The target is cobalamin adenosyltransferase from Burkholderiales: MTNRLSTIVTKTGDTGTTGLADGQRLPKSHPRICAIGEVDELNSHIGLLISQLQHMNSNEIEQHLGLLSSIQHALFDLGSELAIPGYNALSESILTKIEQSIESMLEQLPPLKEFILPGGTQEASQSHICRSVSRRSERALVALNNEEPISDLSMQLVNRLSDYFFVLARELNRLAKRTDIFWQKSEQ

The starting binder is a nanobody (VHH): QVQLQESGGGLVQAGGSLRLSCAASGTDIEDEFVGWYRQAPGKERELVAGILDDSGPNYADSVKGRFTISRDNAKNTVYLQMNSLKPEDTAVYYCAVIDLAIIFSDEPKFYWGQGTQVTVSS

Co-folded model of the target and the binder:
């Protein structure tokens, strides 16, 4: 005779549903499940960027690696908030650190006169992938928030990350002494 | 097998206190999210209080300042001290243990106790 509650997470995930910590089962297409998946993918892309940057030796890269690590922990905290409705894990301190890094990098970068294409070094290109996945993650969080309110801090973080990875891509090209690739309007 | 056993529920008058306990076996609570949920009749389960790793405790707004979650890792037990109880706190209280690292890489594991009834009379 068993005395435990039945688990809400079973092999039923094979039928296109999954469980949440509050005991509900949702289709995997539910905005909350989609948002969790988007944040996880973003964090995986950041992991690849970190791996690429670890082959570079400079004090500036080590400072960027430190912040990227903090961002990965913050995205895990965000994922925890999504998986456990009502749980608050994020701190505003990560937004401040990201904003300060953006500002510092912009002081080193020339003003943009033209649109740029995503590219340059392998690392800058990966930062642009993180930028675009951050934008997709934000859309997923907005879609969730429209149905089930989430914290403003959650959406602010992901929105700020897209700006951060744009600027970081430019910074990584600068550190590699590579120019950004400017968009050229085709002539017709 | 992971098992969670709640105790300490009961009937109490408004303004009174209760202390809930949840003894865990088959897993170490130190490494997991541990928390208390409650479910009032006709309502969904809601998180009341939780601890994740070395983070400070997390509380629902409705219970802040009245409830205190704590854990004793040596006894593998989590507690909920409930003070200044109100009739609105009447619910079945469930202990939960969740491995959040699995949520992103494997199918999540959620473990629930059987629940303990808390009834607050006016």
């Amino acid at each position: 005779m068993t005395n435990r509650l039945s688990t809400i997470v079973t092999k039923t995930g094979d039928t296109g549903t999954t469980g949440l910590a509050d005991g509900q089962r949702l289709p995997k297409s539910h905005p909350r499940i989609c948002a969790i998946g988007e944040v996880d993918e973003l964090n995986s892309h950041i992991g690849l960027l970190i791996s690429q940057l670890q082959h570079m030796n400079s004090n500036e890269i080590e400072q960027h690696l430190g912040l990227l690590s903090s961002i990965q922990h913050a995205l895990f905290d965000l994922g925890s908030e999504l998986a456990i409705p009502g749980y608050n894990a994020l701190s505003e301190s990560i937004l401040t650190k990201i904003e300060q890094s953006i500002e510092s990098m912009l002081e080193q970068l020339p003003p943009l006169k033209e649109f740029i294409l995503p590219g340059g070094t392998q690392e800058a290109s990966q930062s642009h992938i993180c930028r675009s996945v951050s934008r997709r993650s934000e859309r997923a969080l907005v879609a969730l928030n429209n149905e089930e309110p989430i914290s403003d801090l959650s959406m602010q973080l992901v929105n700020r990350l897209s700006d951060y990875f744009f600027v970081l891509a430019r910074e990584l090209n600068r550190l590699a002494k590579r120019t950004d690739i400017f968009w050229q309007k085709s002539e017709q | 097998q992971v098992q969670l056993q709640e105790s300490g529920g009961g009937l109490v008058q408004a303004g009174g206190s209760l202390r809930l306990s949840c003894a865990a076996s088959g897993t170490d609570i130190e490494d997991e999210f541990v928390g208390w949920y409650r479910q009032a009749p006709g309502k969904e389960r809601e998180l009341v209080a939780g601890i994740l790793d070395d983070s400070g405790p997390n509380y629902a707004d409705s219970v802040k300042g009245r409830f205190t979650i704590s854990r004793d890792n040596a006894k593998n037990t989590v507690y909920l001290q409930m003070n200044s109880l109100k009739p609105e706190d009447t619910a079945v209280y469930y202990c939960a243990v969740i491995d959040l690292a699995i949520i992103f890489s494997d199918e999540p594991k959620f473990y629930w106790g059987q629940g303990t009834q808390v009834t607050v009379s006016s």

At the site, the binder's CDR3 meets a helical patch (target Ile36, Asp40, Phe76, Gly79 and Ala83) and a strand and loop (target Gly19 to Ala21). CDR1 and CDR2 rest on the target loop carrying Ile84, Tyr87 and Asn88. Numbering runs sequentially along each chain, without an antibody scheme. All structures and binding outcomes here are computed, and none has been measured.

Each mutant is built on and compared with the incumbent, the best design so far.

## Mutant 1: positions 98 and 110

Isoleucine 98 to glutamate with phenylalanine 110 to tyrosine impairs predicted binding. In the incumbent, both CDR3 residues lie against target Ala21, and Phe110 also covers target Gly19 and Leu20. A charge and a hydroxyl may suit that nonpolar surface poorly, but the mutant cannot be placed reliably enough to tell.

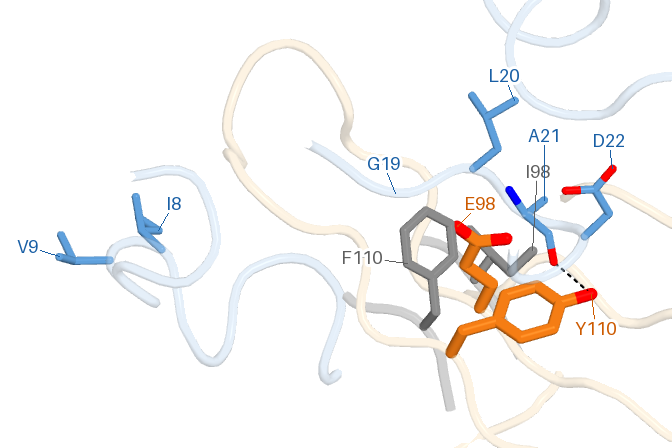
Isoleucine 98 to glutamate and phenylalanine 110 to tyrosine, with old side chains gray, new ones orange, and target residues, including Gly19, Leu20 and Ala21, blue. Dashes in these pictures mark polar contacts in a single prediction; the description keeps to bonds found in a majority of the models.

## Mutant 2: positions 33, 100 and 107

With phenylalanine 33 to tyrosine, leucine 100 to proline and glutamate 107 to glutamine, modelled binding is weaker. Phe33 sits against target Ile84 and Tyr87, Leu100 against Ile84, and Glu107 only grazes target Thr10 and Gly13. Proline could distort CDR3, though no dependable pose emerges to show it.

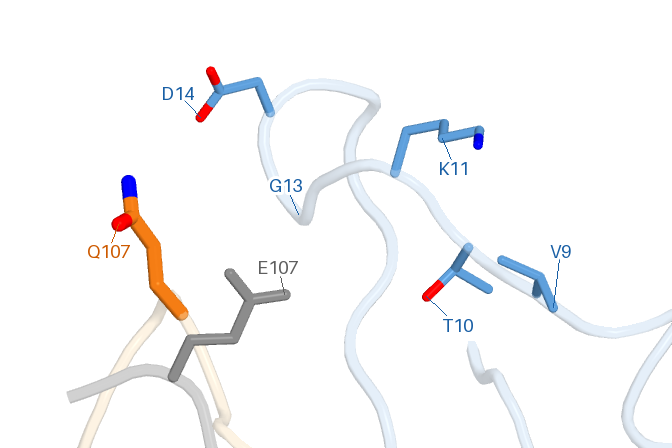
Glutamate 107 to glutamine beside target Thr10, Lys11, Gly13 and Asp14.

## Mutant 3: positions 33, 58 and 100

Under phenylalanine 33 to tyrosine, asparagine 58 to alanine and leucine 100 to isoleucine, predicted affinity goes down. Asn58 in CDR2 touches target Tyr87 and hydrogen-bonds to the backbone of target Asn88. Alanine's side chain cannot make that bond, a possible cost, but the new contacts are uncertain.

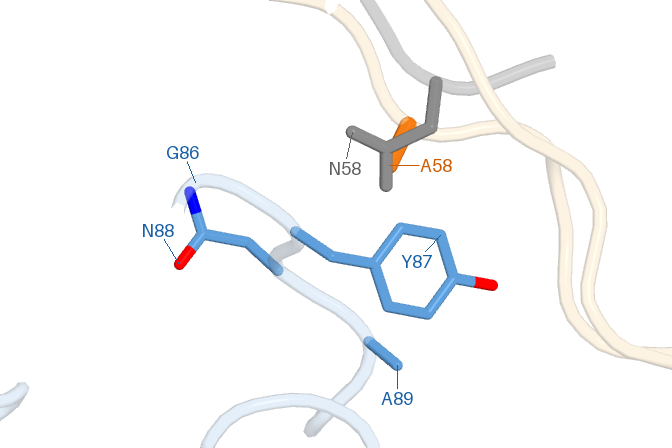
Asparagine 58 to alanine near target Tyr87 and Asn88.

## Mutant 4: positions 33 and 104

Phenylalanine 33 to histidine with phenylalanine 104 to tyrosine is predicted to be detrimental. Phe104 nestles among target Ile36, Asp40, Phe76 and Gly79. Both mutations make a contacting ring more polar, which may be unwelcome, although there is no trustworthy pose to check.

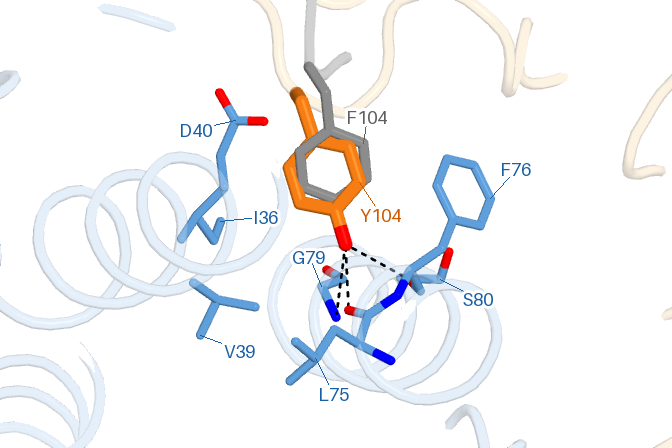
Phenylalanine 104 to tyrosine among target Ile36, Asp40, Phe76 and Gly79.

## Mutant 5: positions 52 and 101

Leucine 52 to glycine with alanine 101 to leucine comes out about level in predicted binding. Glycine removes a side chain resting on target Tyr87, while Ala101 has no consistent partner. With the mutant's placement uncertain, the tie is unexplained, and neither mutation is kept.

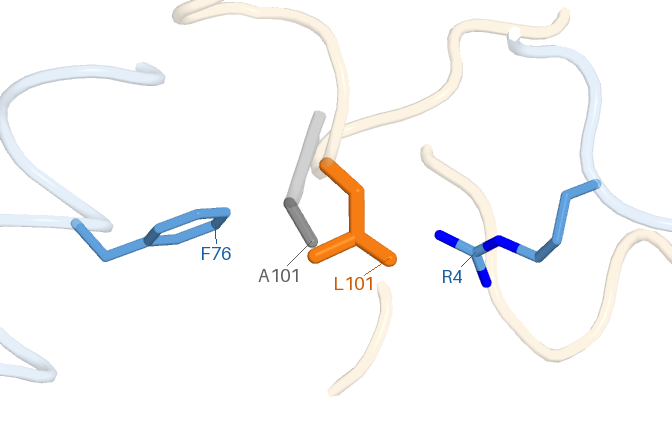
Alanine 101 to leucine with target Arg4 and Phe76.

## Mutant 6: positions 33 and 103

Phenylalanine 33 to tyrosine with isoleucine 103 to arginine worsens computed binding. Ile103 leans on target Ala83, whose methyl group offers nothing to a charge. That mismatch is only a guess, since the pose is unreliable and Tyr33 could also be responsible.

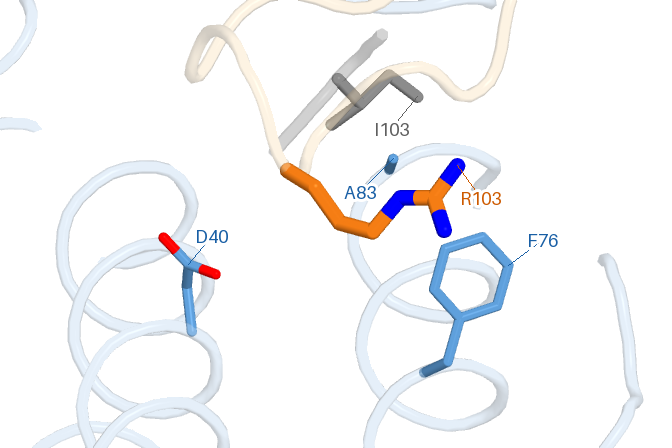
Isoleucine 103 to arginine, overlaid on the earlier pose, near target Asp40, Phe76 and Ala83.

## Mutant 7: positions 58 and 108

In the mutant with asparagine 58 to leucine and proline 108 to phenylalanine, the predicted interaction is weaker. Leucine cannot replace the side-chain hydrogen bond to target Asn88, and Pro108 in CDR3 has no lasting contact to lose. Again no convincing pose emerges, so the starting design remains the incumbent.

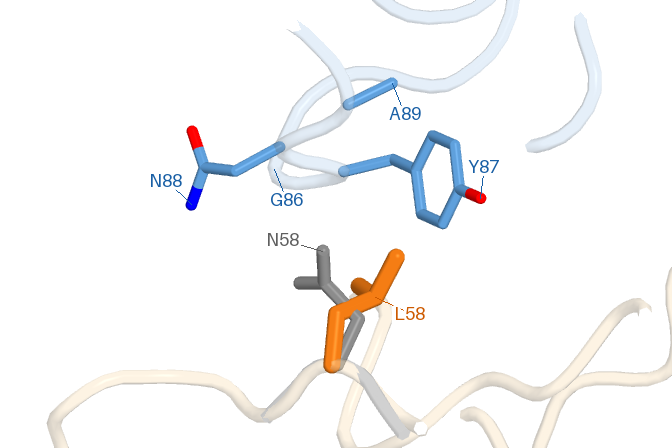
Asparagine 58 to leucine, overlaid on the earlier pose, near target Tyr87 and Asn88.

## Mutant 8: positions 58 and 108

Under asparagine 58 to serine and proline 108 to arginine, predicted affinity rises sharply. Ser58 preserves the contacts with target Tyr87 and Asn88, hydrogen bond included. Arg108 reaches target Gly19 and hydrogen-bonds to its backbone, something proline's side chain cannot do.

Binder Asp106 also gains contact with target Lys28, and binder Glu107 a backbone hydrogen bond to target Thr10. Phe104 trades target Asp40 for Ser80, and Ile98 leaves target Ala21. Better anchoring of CDR3 is a plausible cause, though neither mutation is tested alone. Both enter the incumbent.

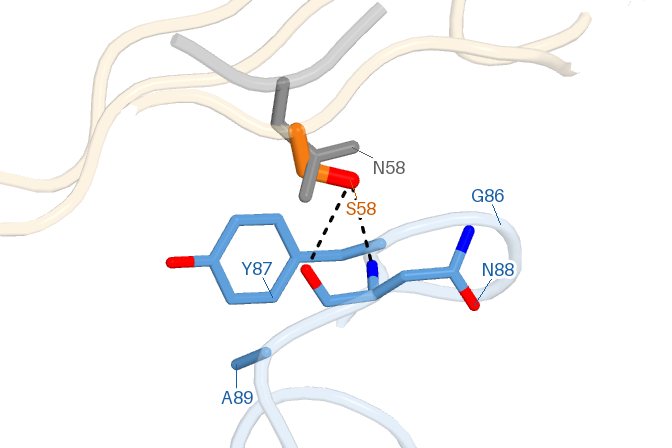
Asparagine 58 to serine beside target Tyr87 and Asn88.

## Mutant 9: positions 31 and 103

Aspartate 31 to lysine with isoleucine 103 to leucine is predicted to be neutral. Lys31 in CDR1 keeps a backbone hydrogen bond to target Arg4 but loses the packing there. Leu103 adds target Ser80 to its contacts with Ala83 and Ile84, while Arg108 loses its packing against target Gly19. Gains and losses may cancel, and the incumbent stays.

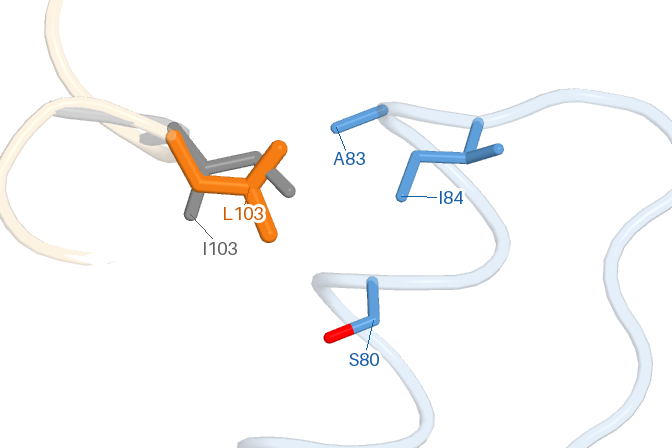
Isoleucine 103 to leucine against target Ser80, Ala83 and Ile84.

## Mutant 10: positions 52, 55 and 103

Leucine 52 to isoleucine, serine 55 to arginine and isoleucine 103 to leucine together beat the incumbent in predicted binding. Ile52 still rests on target Tyr87, and Leu103 again picks up target Ser80 as Arg108 loses its Gly19 packing. Where Ser55 had no regular partner, Arg55 forms a salt bridge with target Asp77. Since Leu103 brought no net gain in mutant 9, that charge pair is the likeliest contributor. All three are carried forward.

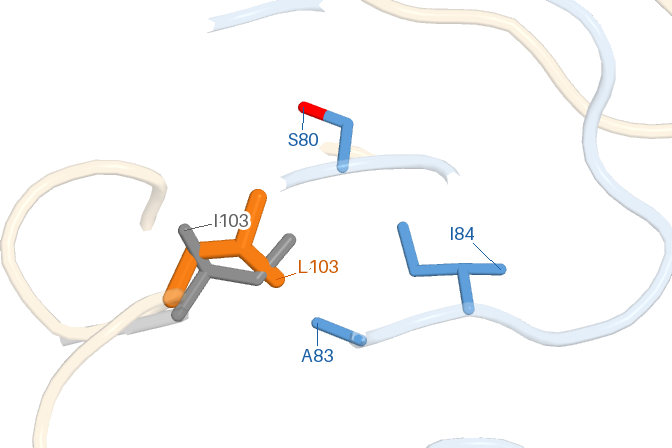
Isoleucine 103 to leucine beside target Ser80, Ala83 and Ile84.

## Mutant 11: positions 52, 55 and 56

Isoleucine 52 to aspartate, arginine 55 to asparagine and glycine 56 to aspartate severely impair modelled binding. Asp52 scarcely reaches target Tyr87, Asn55 loses the bridge to target Asp77, and Asp56 gives up glycine's faint touch on Tyr87. Outside CDR2, binder Asp31, Ile102 and Phe104 also shed contacts. Turning this loop acidic near a target aspartate probably adds to the damage.

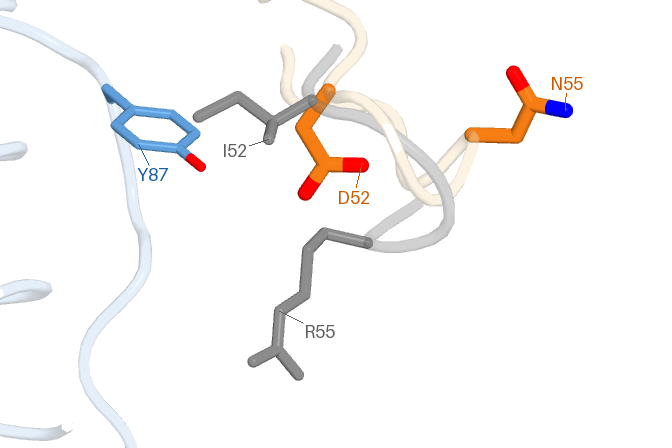
Isoleucine 52 to aspartate and arginine 55 to asparagine near target Tyr87, with the old binder overlaid on the new pose.

## Mutant 12: positions 31, 107 and 109

With aspartate 31 to arginine, glutamate 107 to asparagine and lysine 109 to tyrosine, predicted binding is about as strong as the incumbent's. Arg31 turns a salt bridge with target Arg4 into a meeting of like charges, and binder Asp106 loses its bridge to target Lys28. However, Asn107 removes a negative charge near target Asp14 and hydrogen-bonds with target Thr10, Thr12 and Gly13, while Tyr109 settles against Thr12. The effects seem to offset, and nothing is kept.

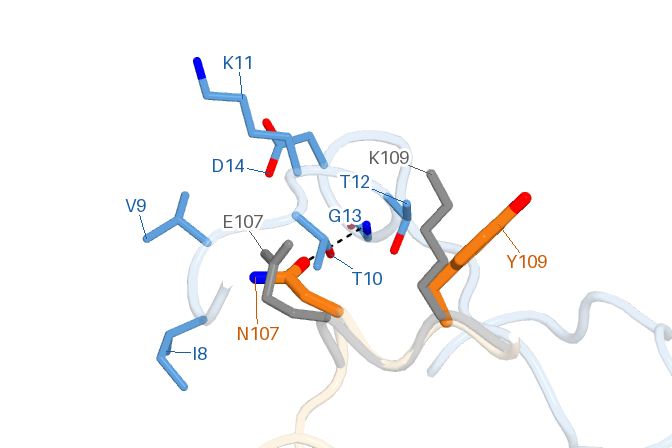
Glutamate 107 to asparagine and lysine 109 to tyrosine along target Thr10 to Asp14.

## Mutant 13: positions 28 and 103

Under aspartate 28 to serine and leucine 103 to valine, computed affinity falls. Ser28 only brushes target Thr2, which aspartate lay against. Val103 touches target Phe76 in place of Ser80, Ala83 and Ile84, suggesting it is too short to span that patch. Other contacts reshuffle, with binder Phe104 losing target Ser80.

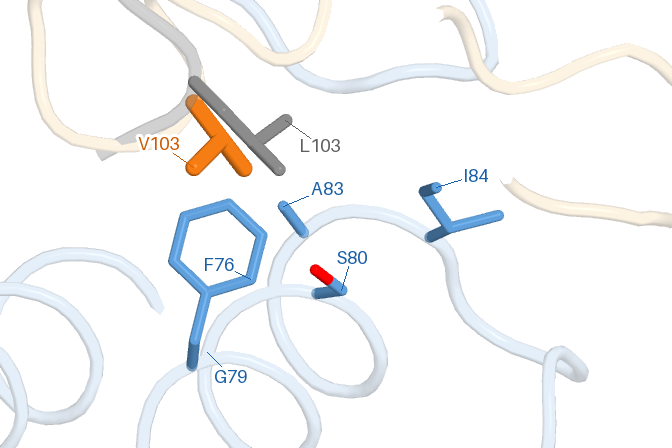
Leucine 103 to valine near target Phe76, Ser80, Ala83 and Ile84.

## Mutant 14: positions 50 and 108

Glycine 50 to alanine with arginine 108 to phenylalanine is predicted to be strongly detrimental. Ala50 makes fuller contact with target Tyr87, and Phe108 lies against target Gly19 and Leu20. But the hydrogen bonds from Arg108 to target Thr12, Thr18 and Gly19 disappear, and binder Tyr37, Ser58 and Ile102 lose packing. Nonpolar contact appears a poor substitute for that network, even with a new bridge from binder Glu32 to target Arg4.

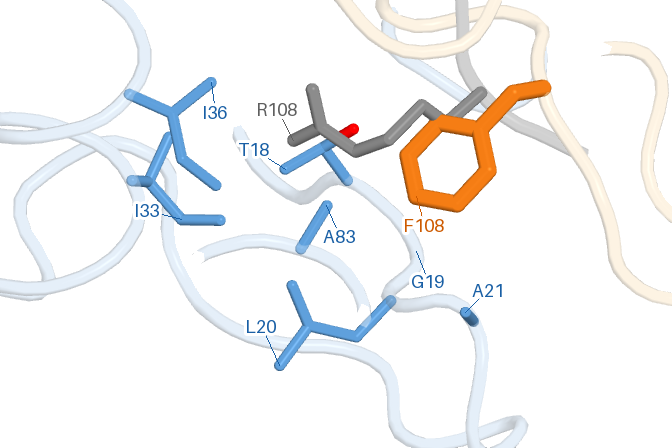
Arginine 108 to phenylalanine beside target Thr18, Gly19 and Leu20.

## Mutant 15: positions 33 and 106

Phenylalanine 33 to tyrosine with aspartate 106 to tryptophan trails the incumbent in predicted binding. Tyr33 keeps the contacts with target Ile84 and Tyr87. Trp106 retains the backbone hydrogen bond to target Thr18 and spreads over target Thr18, Lys28 and Ile33, but forfeits the salt bridge to Lys28. That loss may matter, although mutant 12 absorbed it, and every mutant containing Tyr33 has fared worse.

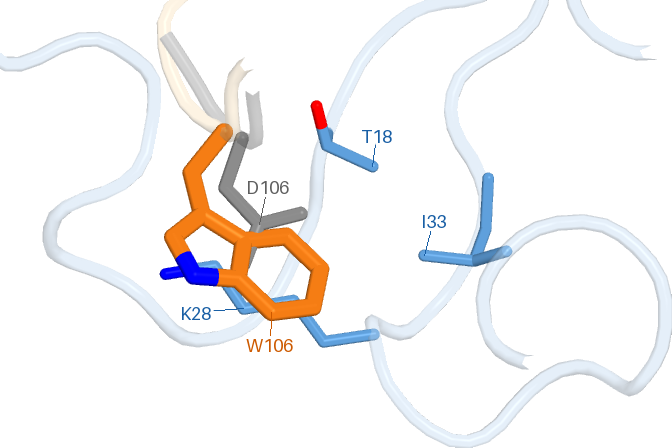
Aspartate 106 to tryptophan among target Thr18, Lys28 and Ile33.

## Mutant 16: positions 32 and 54

Glutamate 32 to serine with aspartate 54 to glycine improves predicted binding. Glu32 in CDR1 only skims target Arg4, and Ser32, Asp54 and Gly54 have no persistent partners, so contacts do not explain the gain. Shedding negative charge or freeing CDR2 might help. Both mutations join the incumbent.

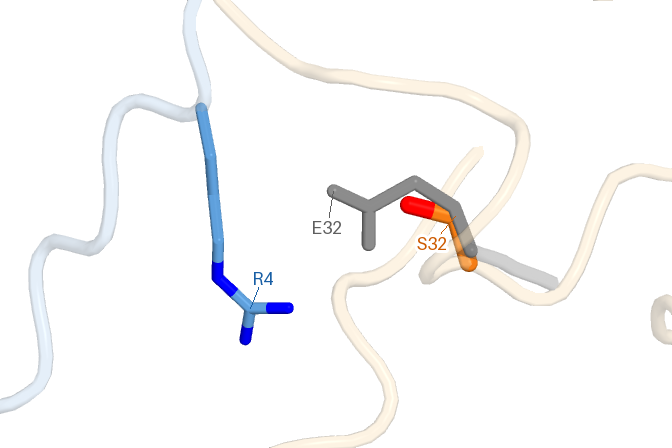
Glutamate 32 to serine near target Arg4.

## Mutant 17: positions 105 and 108

With serine 105 to glycine and arginine 108 to glutamate, modelled binding is far weaker. Gly105 loses a light touch on target Thr18. Glu108 hardly reaches target Thr18 and Gly19, and arginine's hydrogen bonds are gone, probably because a carboxylate is shorter and cannot donate them. The binder shifts, with Leu103 sliding from target Ala83 and Ile84 to Phe76 and Gly79, and Phe104 leaving target Ile36.

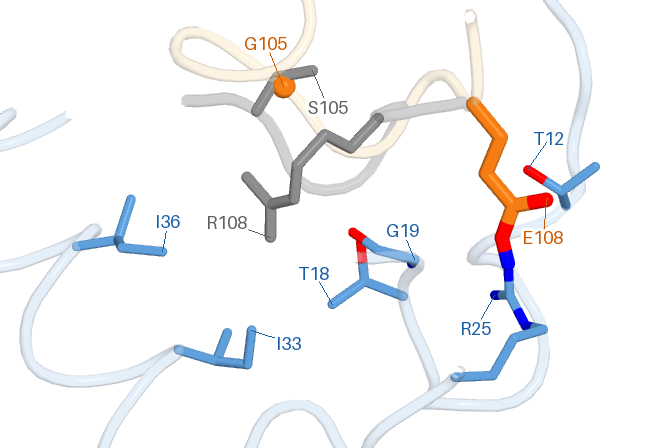
Serine 105 to glycine and arginine 108 to glutamate near target Thr12, Thr18 and Gly19.

## What this target wants

The best design overall is mutant 16: QVQLQESGGGLVQAGGSLRLSCAASGTDIEDSFVGWYRQAPGKERELVAGIIDGRGPSYADSVKGRFTISRDNAKNTVYLQMNSLKPEDTAVYYCAVIDLAILFSDERKFYWGQGTQVTVSS

It carries Ser32, Ile52, Gly54, Arg55, Ser58, Leu103 and Arg108. Its predicted binding is far better than the start's, with moderate confidence in the interface.

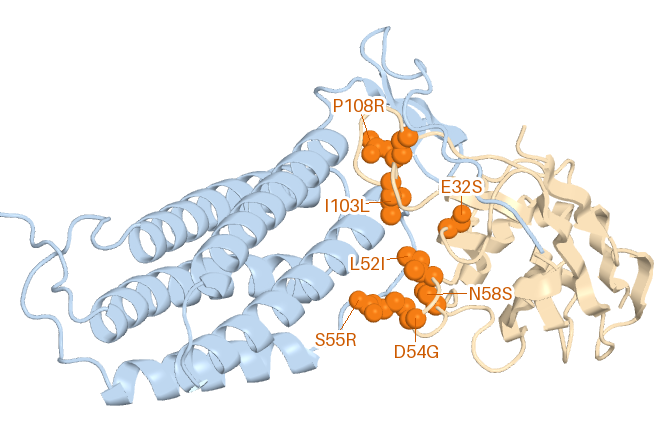
The final complex, with the target pale blue, the binder pale orange and side chains that differ from the start as orange spheres.

The predictions favor a nonpolar core, with binder Phe104 against target Ile36, Phe76 and Gly79, Leu103 across target Ser80, Ala83 and Ile84, and Phe110 on target Leu20, Ala21 and Ile84. Binder Phe33, Leu47 and Ile52 gather around target Tyr87.

Around that core, they favor well-matched polar groups: arginine at 108 for target Thr12, Thr18 and Gly19, arginine at 55 for target Asp77, aspartate at 106 for target Lys28, and a small hydrogen-bonding residue at 58 for the target Asn88 backbone. Binder positions 31, 107 and 109 look more forgiving.

They disfavor phenylalanine or glutamate at 108, extra acids in CDR2, nonpolar residues at 58, valine or arginine at 103, and more polar rings at 33, 104 and 110. Every mutant combines mutations, so each single-position preference remains an inference.